Researcher: Which part of the target does the binder cover? The target is a xylose isomerase-like TIM barrel domain-containing protein from a bioreactor metagenome, and the design is an 80-residue minibinder.

Target sequence: MNAVQLKLTLGEFQGLTSVLAEKLRELLTNFSVHLTVENDQSIGKGSPDVLMAFIAEARKASLDIGLTFDTGNFVYIDIDPFVAANAMNEAVTYIHIKNVGYAAEGIVLSGLETGLVDMRRLLSCFPDSVPASIEYPCGGGEEATETMRADRNKLRSW

Starting binder: REIPIPRREDVALEFYFVDEDGNSYLVEVDANGRMAIYTPDDSPVPPATRARLEARVAEIVDWIRTHRSELSSLFDGVDI

This is the structural model for those sequences.
Amino acid sequence: MNAVQLKLTLGEFQGLTSVLAEKLRELLTNFSVHLTVENDQSIGKGSPDVLMAFIAEARKASLDIGLTFDTGNFVYIDIDPFVAANAMNEAVTYIHIKNVGYAAEGIVLSGLETGLVDMRRLLSCFPDSVPASIEYPCGGGEEATETMRADRNKLRSW
Amino acid sequence: REIPIPRREDVALEFYFVDEDGNSYLVEVDANGRMAIYTPDDSPVPPATRARLEARVAEIVDWIRTHRSELSSLFDGVDI
């Protein structure tokens, strides 16, 4: 049987009601999916405290829900990604890899090794068995694709 | 780690699959329900596998659409 993960983004979390818990149970059991919630770039929806509170409520309802850890989004909300990884790693089941840097207009996507985050060290906080994907910066078609392939090869070597 | 390279910018839902042989696939669904499927080595998706992935994803997306009024109180991006 195929393993299936579905990634969603948490909205304004006010608590997991029993009605919502049962709806999520239908999703998880009827489709045999593993649901993850990803940290977005907002403090109210993407901070470690909010996400781990959601995980705690899911566990109280006996729902096996995990987190997708986006490696770049914490920079946008001034949270150290290593502090976030330490707080969240036991619940992380998928990783979105992106790095960011400072530009005149603010925080922008960067190359894997040219951004603010020491990506090799950050990824070492998670078991190698956790799947990951690269979010590719928009750019020139074929050159952008070759950059992503070079970054993928680099990641595989680590 | 298996590292697929997605190429879409307007993704509403994302799925990660591992088949019985250990092959992995990333499926992105846009707001119109259109699907893109990626492999870690850019190998083509076998037609039978593509059909299975698309059918499975469509079934789950349809369930999400049916229940979106409840789900949207908890998640962003389920208004597809």

Modeller: The binder's first strand pairs with the target's N-terminal strand, along A3 to K7. Its helix lies across target K23, L27 and F31 and continues toward a hydrophobic patch around L10, F13 and F54, while a binder loop meets target R149 and R152. All structures and outcomes here are predictions, with no binding measurements behind them.

Researcher: What does D76S do, in the loop after the binder's helix?

Modeller: Predicted binding is unchanged, so the start remains the working design. Binder D76 forms a salt bridge with target K45 but also sits near the negative target D40. Serine gives up both interactions and keeps the backbone hydrogen bond to target T9, so the lost attraction and repulsion may cancel.

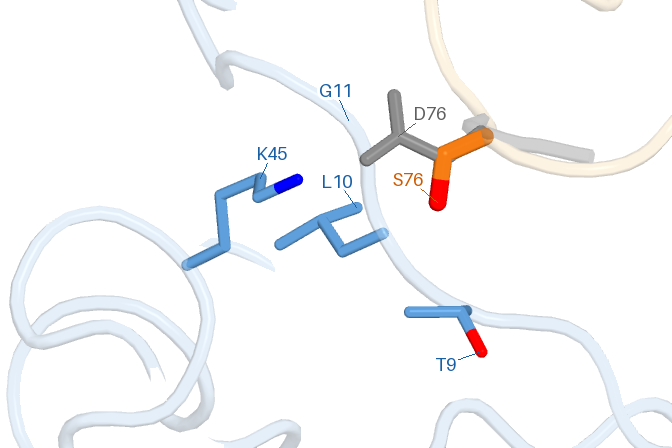
D76S beside target T9, L10, G11 and K45, with the old side chain gray, the new one orange and target residues blue. Only one of the repeated predictions is pictured each time, with dashes for its possible hydrogen bonds; the description keeps to bonds found in a majority of the models.

Researcher: And P40W, which puts a large ring in a loop?

Modeller: It ranks about the same and is not kept. The backbone at binder position 40 hydrogen-bonds to target R152 with either residue. Tryptophan also rests against that arginine, a common pairing in proteins, but one that brings no evident gain here.

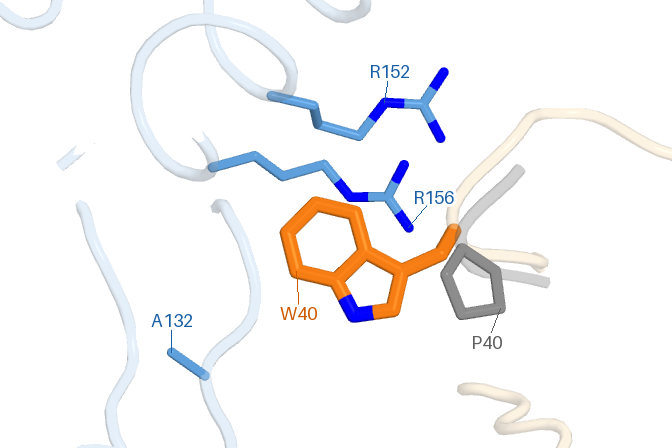
P40W with target A132, R152 and R156.

Researcher: What about F17M, in the first strand?

Modeller: This mutant is favored by the calculation and becomes the working design. Phenylalanine contacts target V4, whereas methionine reaches both V4 and M1, so a flexible chain may fit the target's N-terminus better than a rigid ring. Other changes could contribute: binder R56 now meets target V4, and binder R1 and E9 hydrogen-bond to the backbones of target V130 and G139, respectively.

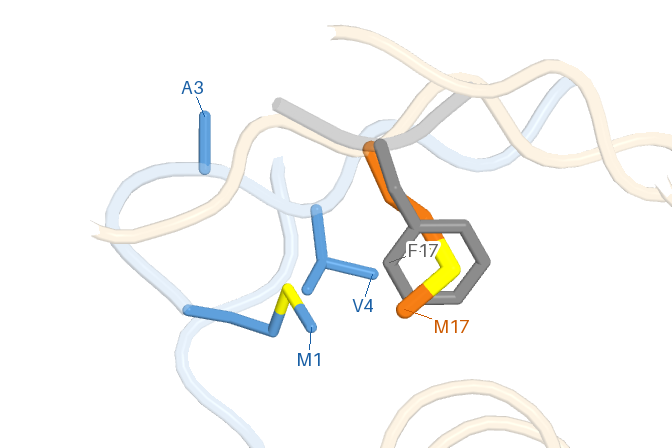
F17M with target M1, A3 and V4.

Researcher: How does H67N fare in the helix?

Modeller: It is predicted to be tolerated, with no advantage, so histidine stays. Both residues lie against target K23 and hydrogen-bond to it, which suggests that a smaller polar group can do the same job.

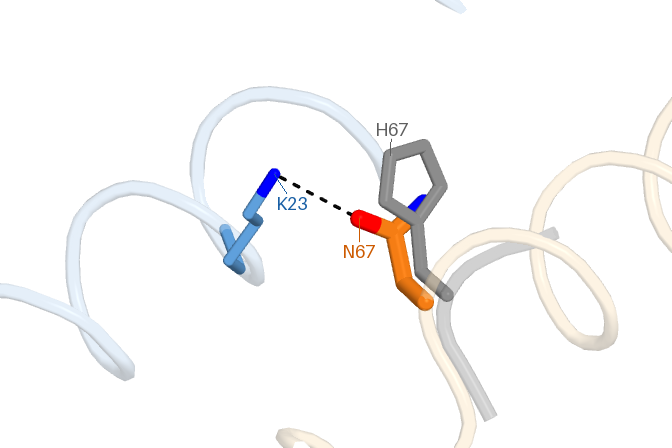
H67N next to target K23.

Researcher: What happens with E2P, near the binder's N-terminus?

Modeller: The ranking holds steady, and glutamate is retained. Either residue only grazes target A132. Neighboring binder R1 trades its contacts with target F126 and D128 for P131 and A132, apparently an even exchange.

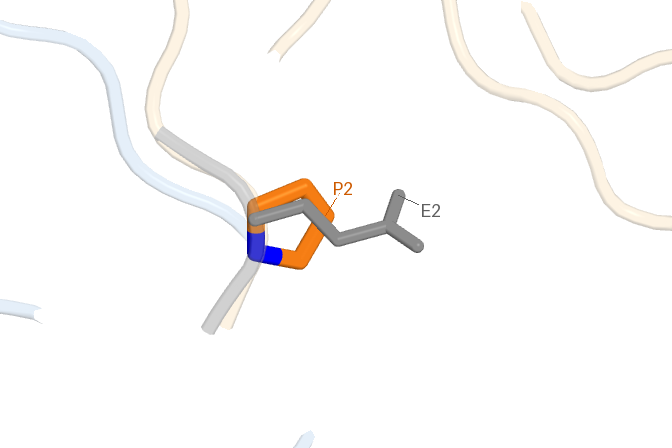
E2P, with no target residue near enough to be drawn.

Researcher: And R7M, farther along that loop?

Modeller: Predicted binding is unchanged, and the substitution is dropped. Binder R7 sits near the similarly charged target R149, while methionine removes that pairing and touches target M148. That sounds helpful, and the contacts do not explain the lack of gain.

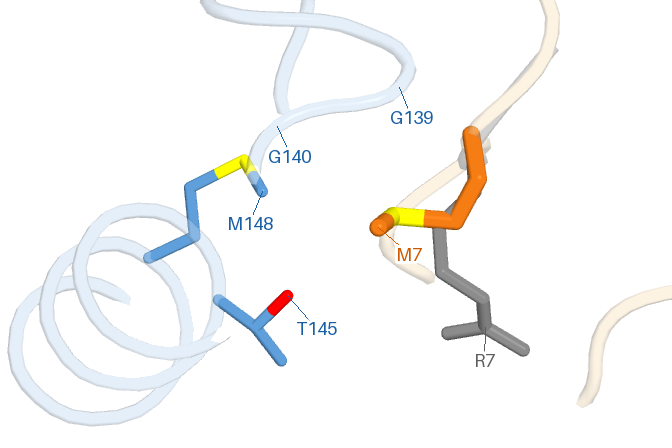
R7M with target G139, G140, T145 and M148.

Researcher: What does shortening a side chain with I3V do?

Modeller: It ranks level with the working design, which keeps I3. Isoleucine nestles among target S133, I134, R152 and L155. Valine reaches all of them and A132 too, so this site seems to accept either branched hydrophobic residue.

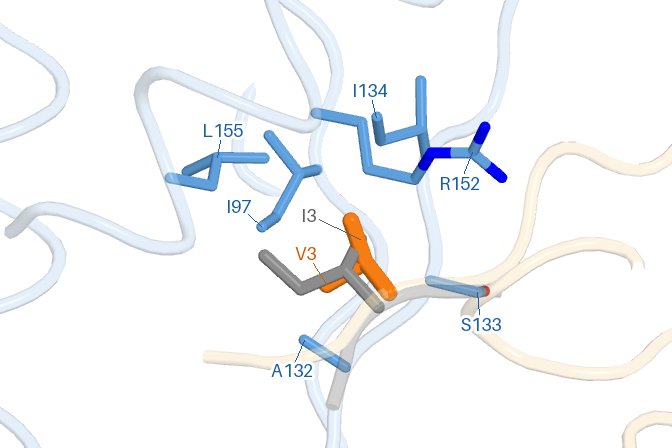
I3V among target I97, A132, S133, I134, R152 and L155.

Researcher: How about reversing a charge in the helix with E59R?

Modeller: The calculation has no real preference, so E59 stays. Both side chains lean on target F31, probably through their methylene groups, for which the sign of the charge matters little. Nearby, binder R56 gains a hydrogen bond to the backbone of target S32, while binder I60 loses touch with target V33.

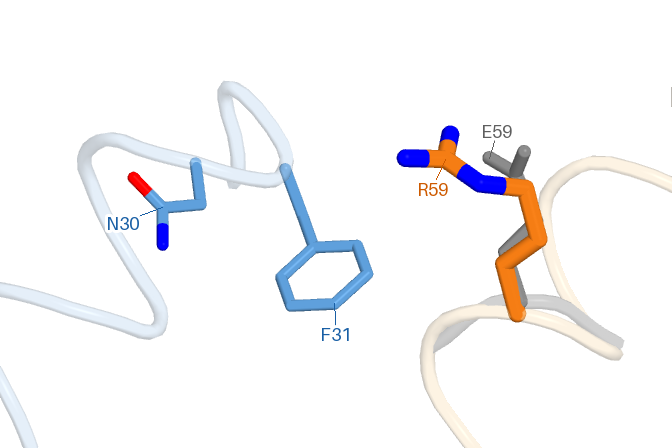
E59R beside target N30 and F31.

Researcher: And L74V, at the end of the helix?

Modeller: It is predicted to be neutral and is not carried forward. Leucine contacts target L10, F13 and F54. Valine keeps F13 and F54, exchanges L10 for L20, and preserves the backbone hydrogen bond with target G11. It appears to cover the patch about as well.

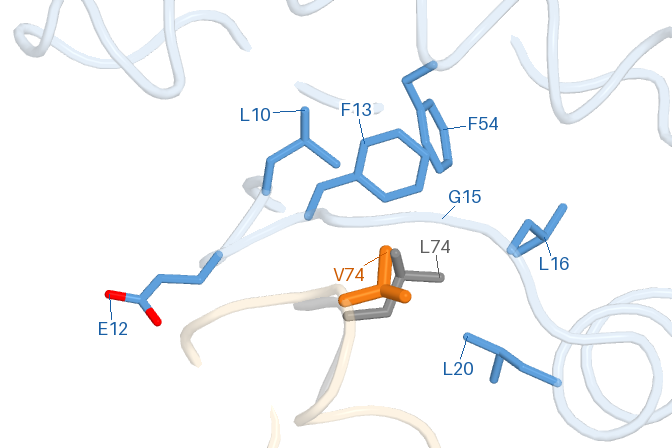
L74V with target L10, F13, L16, L20 and F54.

Researcher: What does E20D do, just after the first strand?

Modeller: It ranks about the same, and E20 remains. Glutamate hydrogen-bonds to the backbone of target M1. Aspartate bonds to the backbones of target M1 and N2 and sits against M1, but binder D19 loses its own contact with M1. The interactions may simply be redistributed.

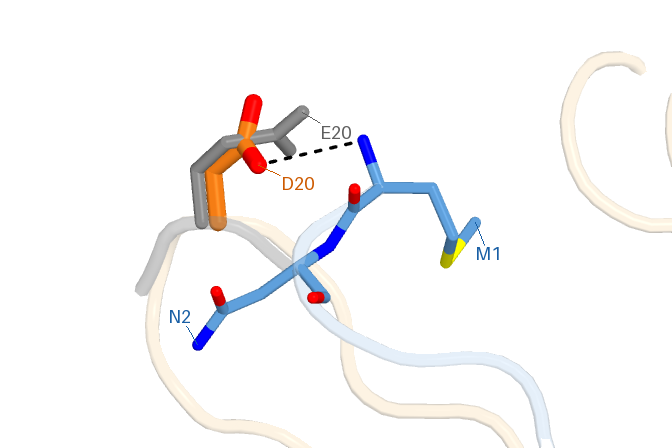
E20D beside target M1 and N2.

Researcher: What about L26F, in the second strand?

Modeller: Predicted binding is reduced, so leucine stays. Binder L26 only brushes target Y94 and S133, and phenylalanine only brushes Y94. The larger changes lie elsewhere: binder M17 loses target M1 and V4, while binder Y16 picks up V4, including a backbone hydrogen bond. The bulkier ring may be shifting the neighboring strand and disturbing its pairing with the target.

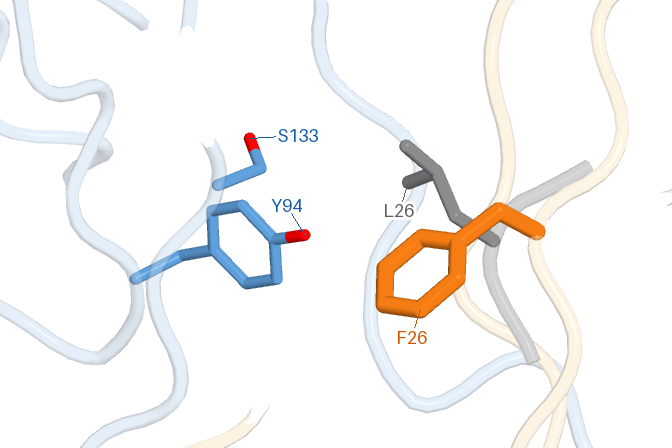
L26F with target Y94 and S133.

Researcher: And E9I, in the N-terminal loop?

Modeller: It is predicted to be tolerated, without a gain, and is not adopted. Glutamate's hydrogen bond to the backbone of target G139 disappears, and isoleucine finds no lasting partner. That bond probably contributes little.

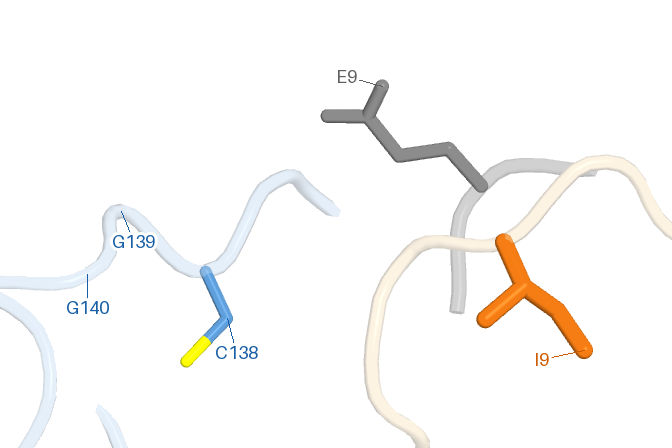
E9I near target C138, G139 and G140.

Researcher: Back at position 74, how does L74I compare?

Modeller: Predicted binding is unchanged, and L74 is retained. Isoleucine keeps the backbone bond with target G11 and the contact with F13, but loses L10 and F54. Taken with the valine mutant, this suggests that the exact shape of the aliphatic side chain is not critical.

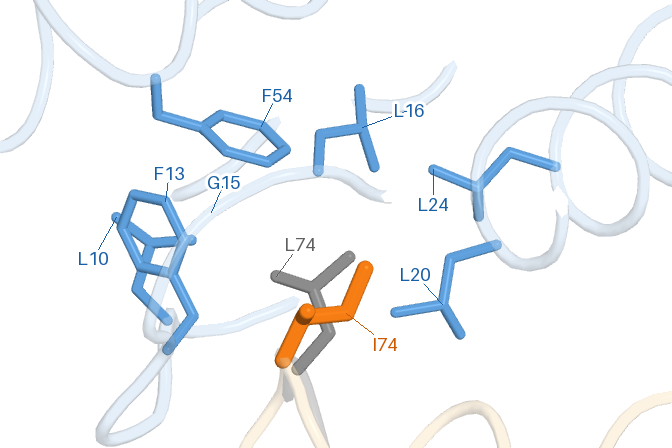
L74I with target L10, F13, L20, L24 and F54.

Researcher: What does P4F do?

Modeller: It ranks higher and joins F17M in the working design. Proline simply rests against target S133. Phenylalanine keeps that contact and forms backbone hydrogen bonds with target A132 and I134, while binder E2 also pairs with the backbone of A132. Proline has no amide hydrogen to donate and restricts the chain, so replacing it plausibly lets this segment lie along the target strand. Binder R7 also loses its close approach to target R149. How much the aromatic ring itself matters is unclear.

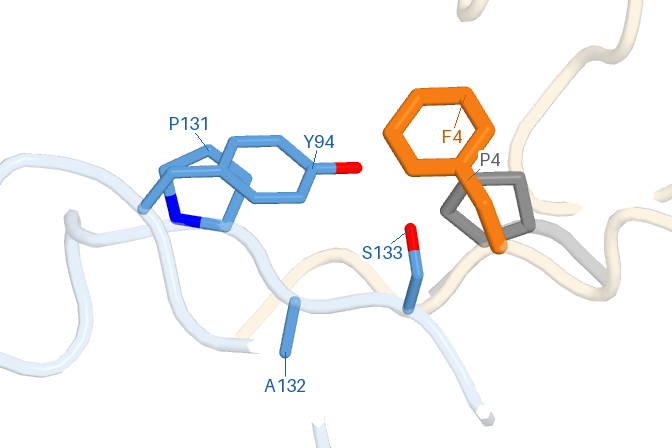
P4F with target Y94, P131, A132 and S133.

Researcher: On that background, what about E2D?

Modeller: It ranks alongside the working design and is not kept. The hydrogen bond with target A132 runs through the backbone, so aspartate makes it too. Binder R1 shifts from target F126 to D128, and binder F4 loses its contact with target S133, at no apparent net cost.

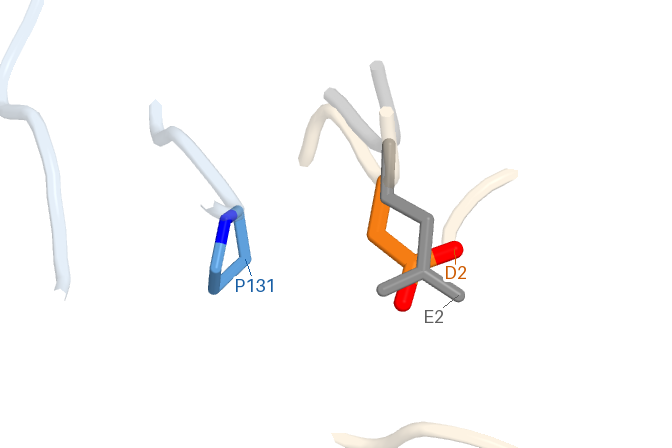
E2D near target P131.

Researcher: And removing the charge with E2Q?

Modeller: Predicted binding is again unchanged, so E2 stays. Glutamine preserves the backbone bond with target A132, and binder F4 once more comes away from target S133. Side-chain length and charge at position 2 seem to matter little.

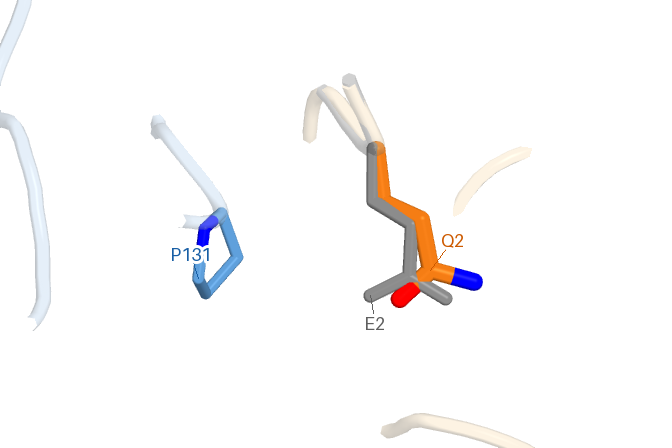
E2Q near target P131.

Researcher: Which design comes out best overall?

Modeller: The one carrying P4F+F17M, which ranks far higher than the start and has a confidently predicted interface.

Final binder: REIFIPRREDVALEFYMVDEDGNSYLVEVDANGRMAIYTPDDSPVPPATRARLEARVAEIVDWIRTHRSELSSLFDGVDI

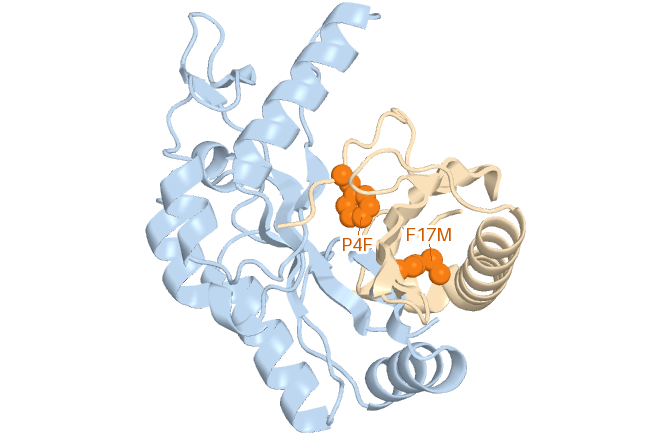
The final complex, with the target pale blue, the binder pale orange and the P4F and F17M side chains as orange spheres.

Researcher: So what does this target want from a binder?

Modeller: The predictions favor backbone pairing along its strands: binder E14, Y16 and V18 against target N2 to K7, and binder positions 2 and 4 against target A132 and I134. Phenylalanine is preferred to proline at position 4, and methionine to phenylalanine at position 17, beside target M1 and V4.

Hydrophobic contacts surround that pairing. Branched aliphatic residues suit binder position 3, against target I134 and L155, and position 74, against target F13. In the model, binder W63 covers target L27 and F31, binder F75 sits among target L8, L10 and L24, and acidic binder D42 bridges to target R149 and R152, though no mutant tests these residues.

The predictions argue against proline at binder position 4, where the backbone can hydrogen-bond, and against a bulky ring at position 26, even though it scarcely meets the target. They are indifferent to the substitutions tried at binder positions 2, 7, 9, 20, 40, 59, 67 and 76, where an added contact or a relieved charge clash is not enough to improve predicted binding.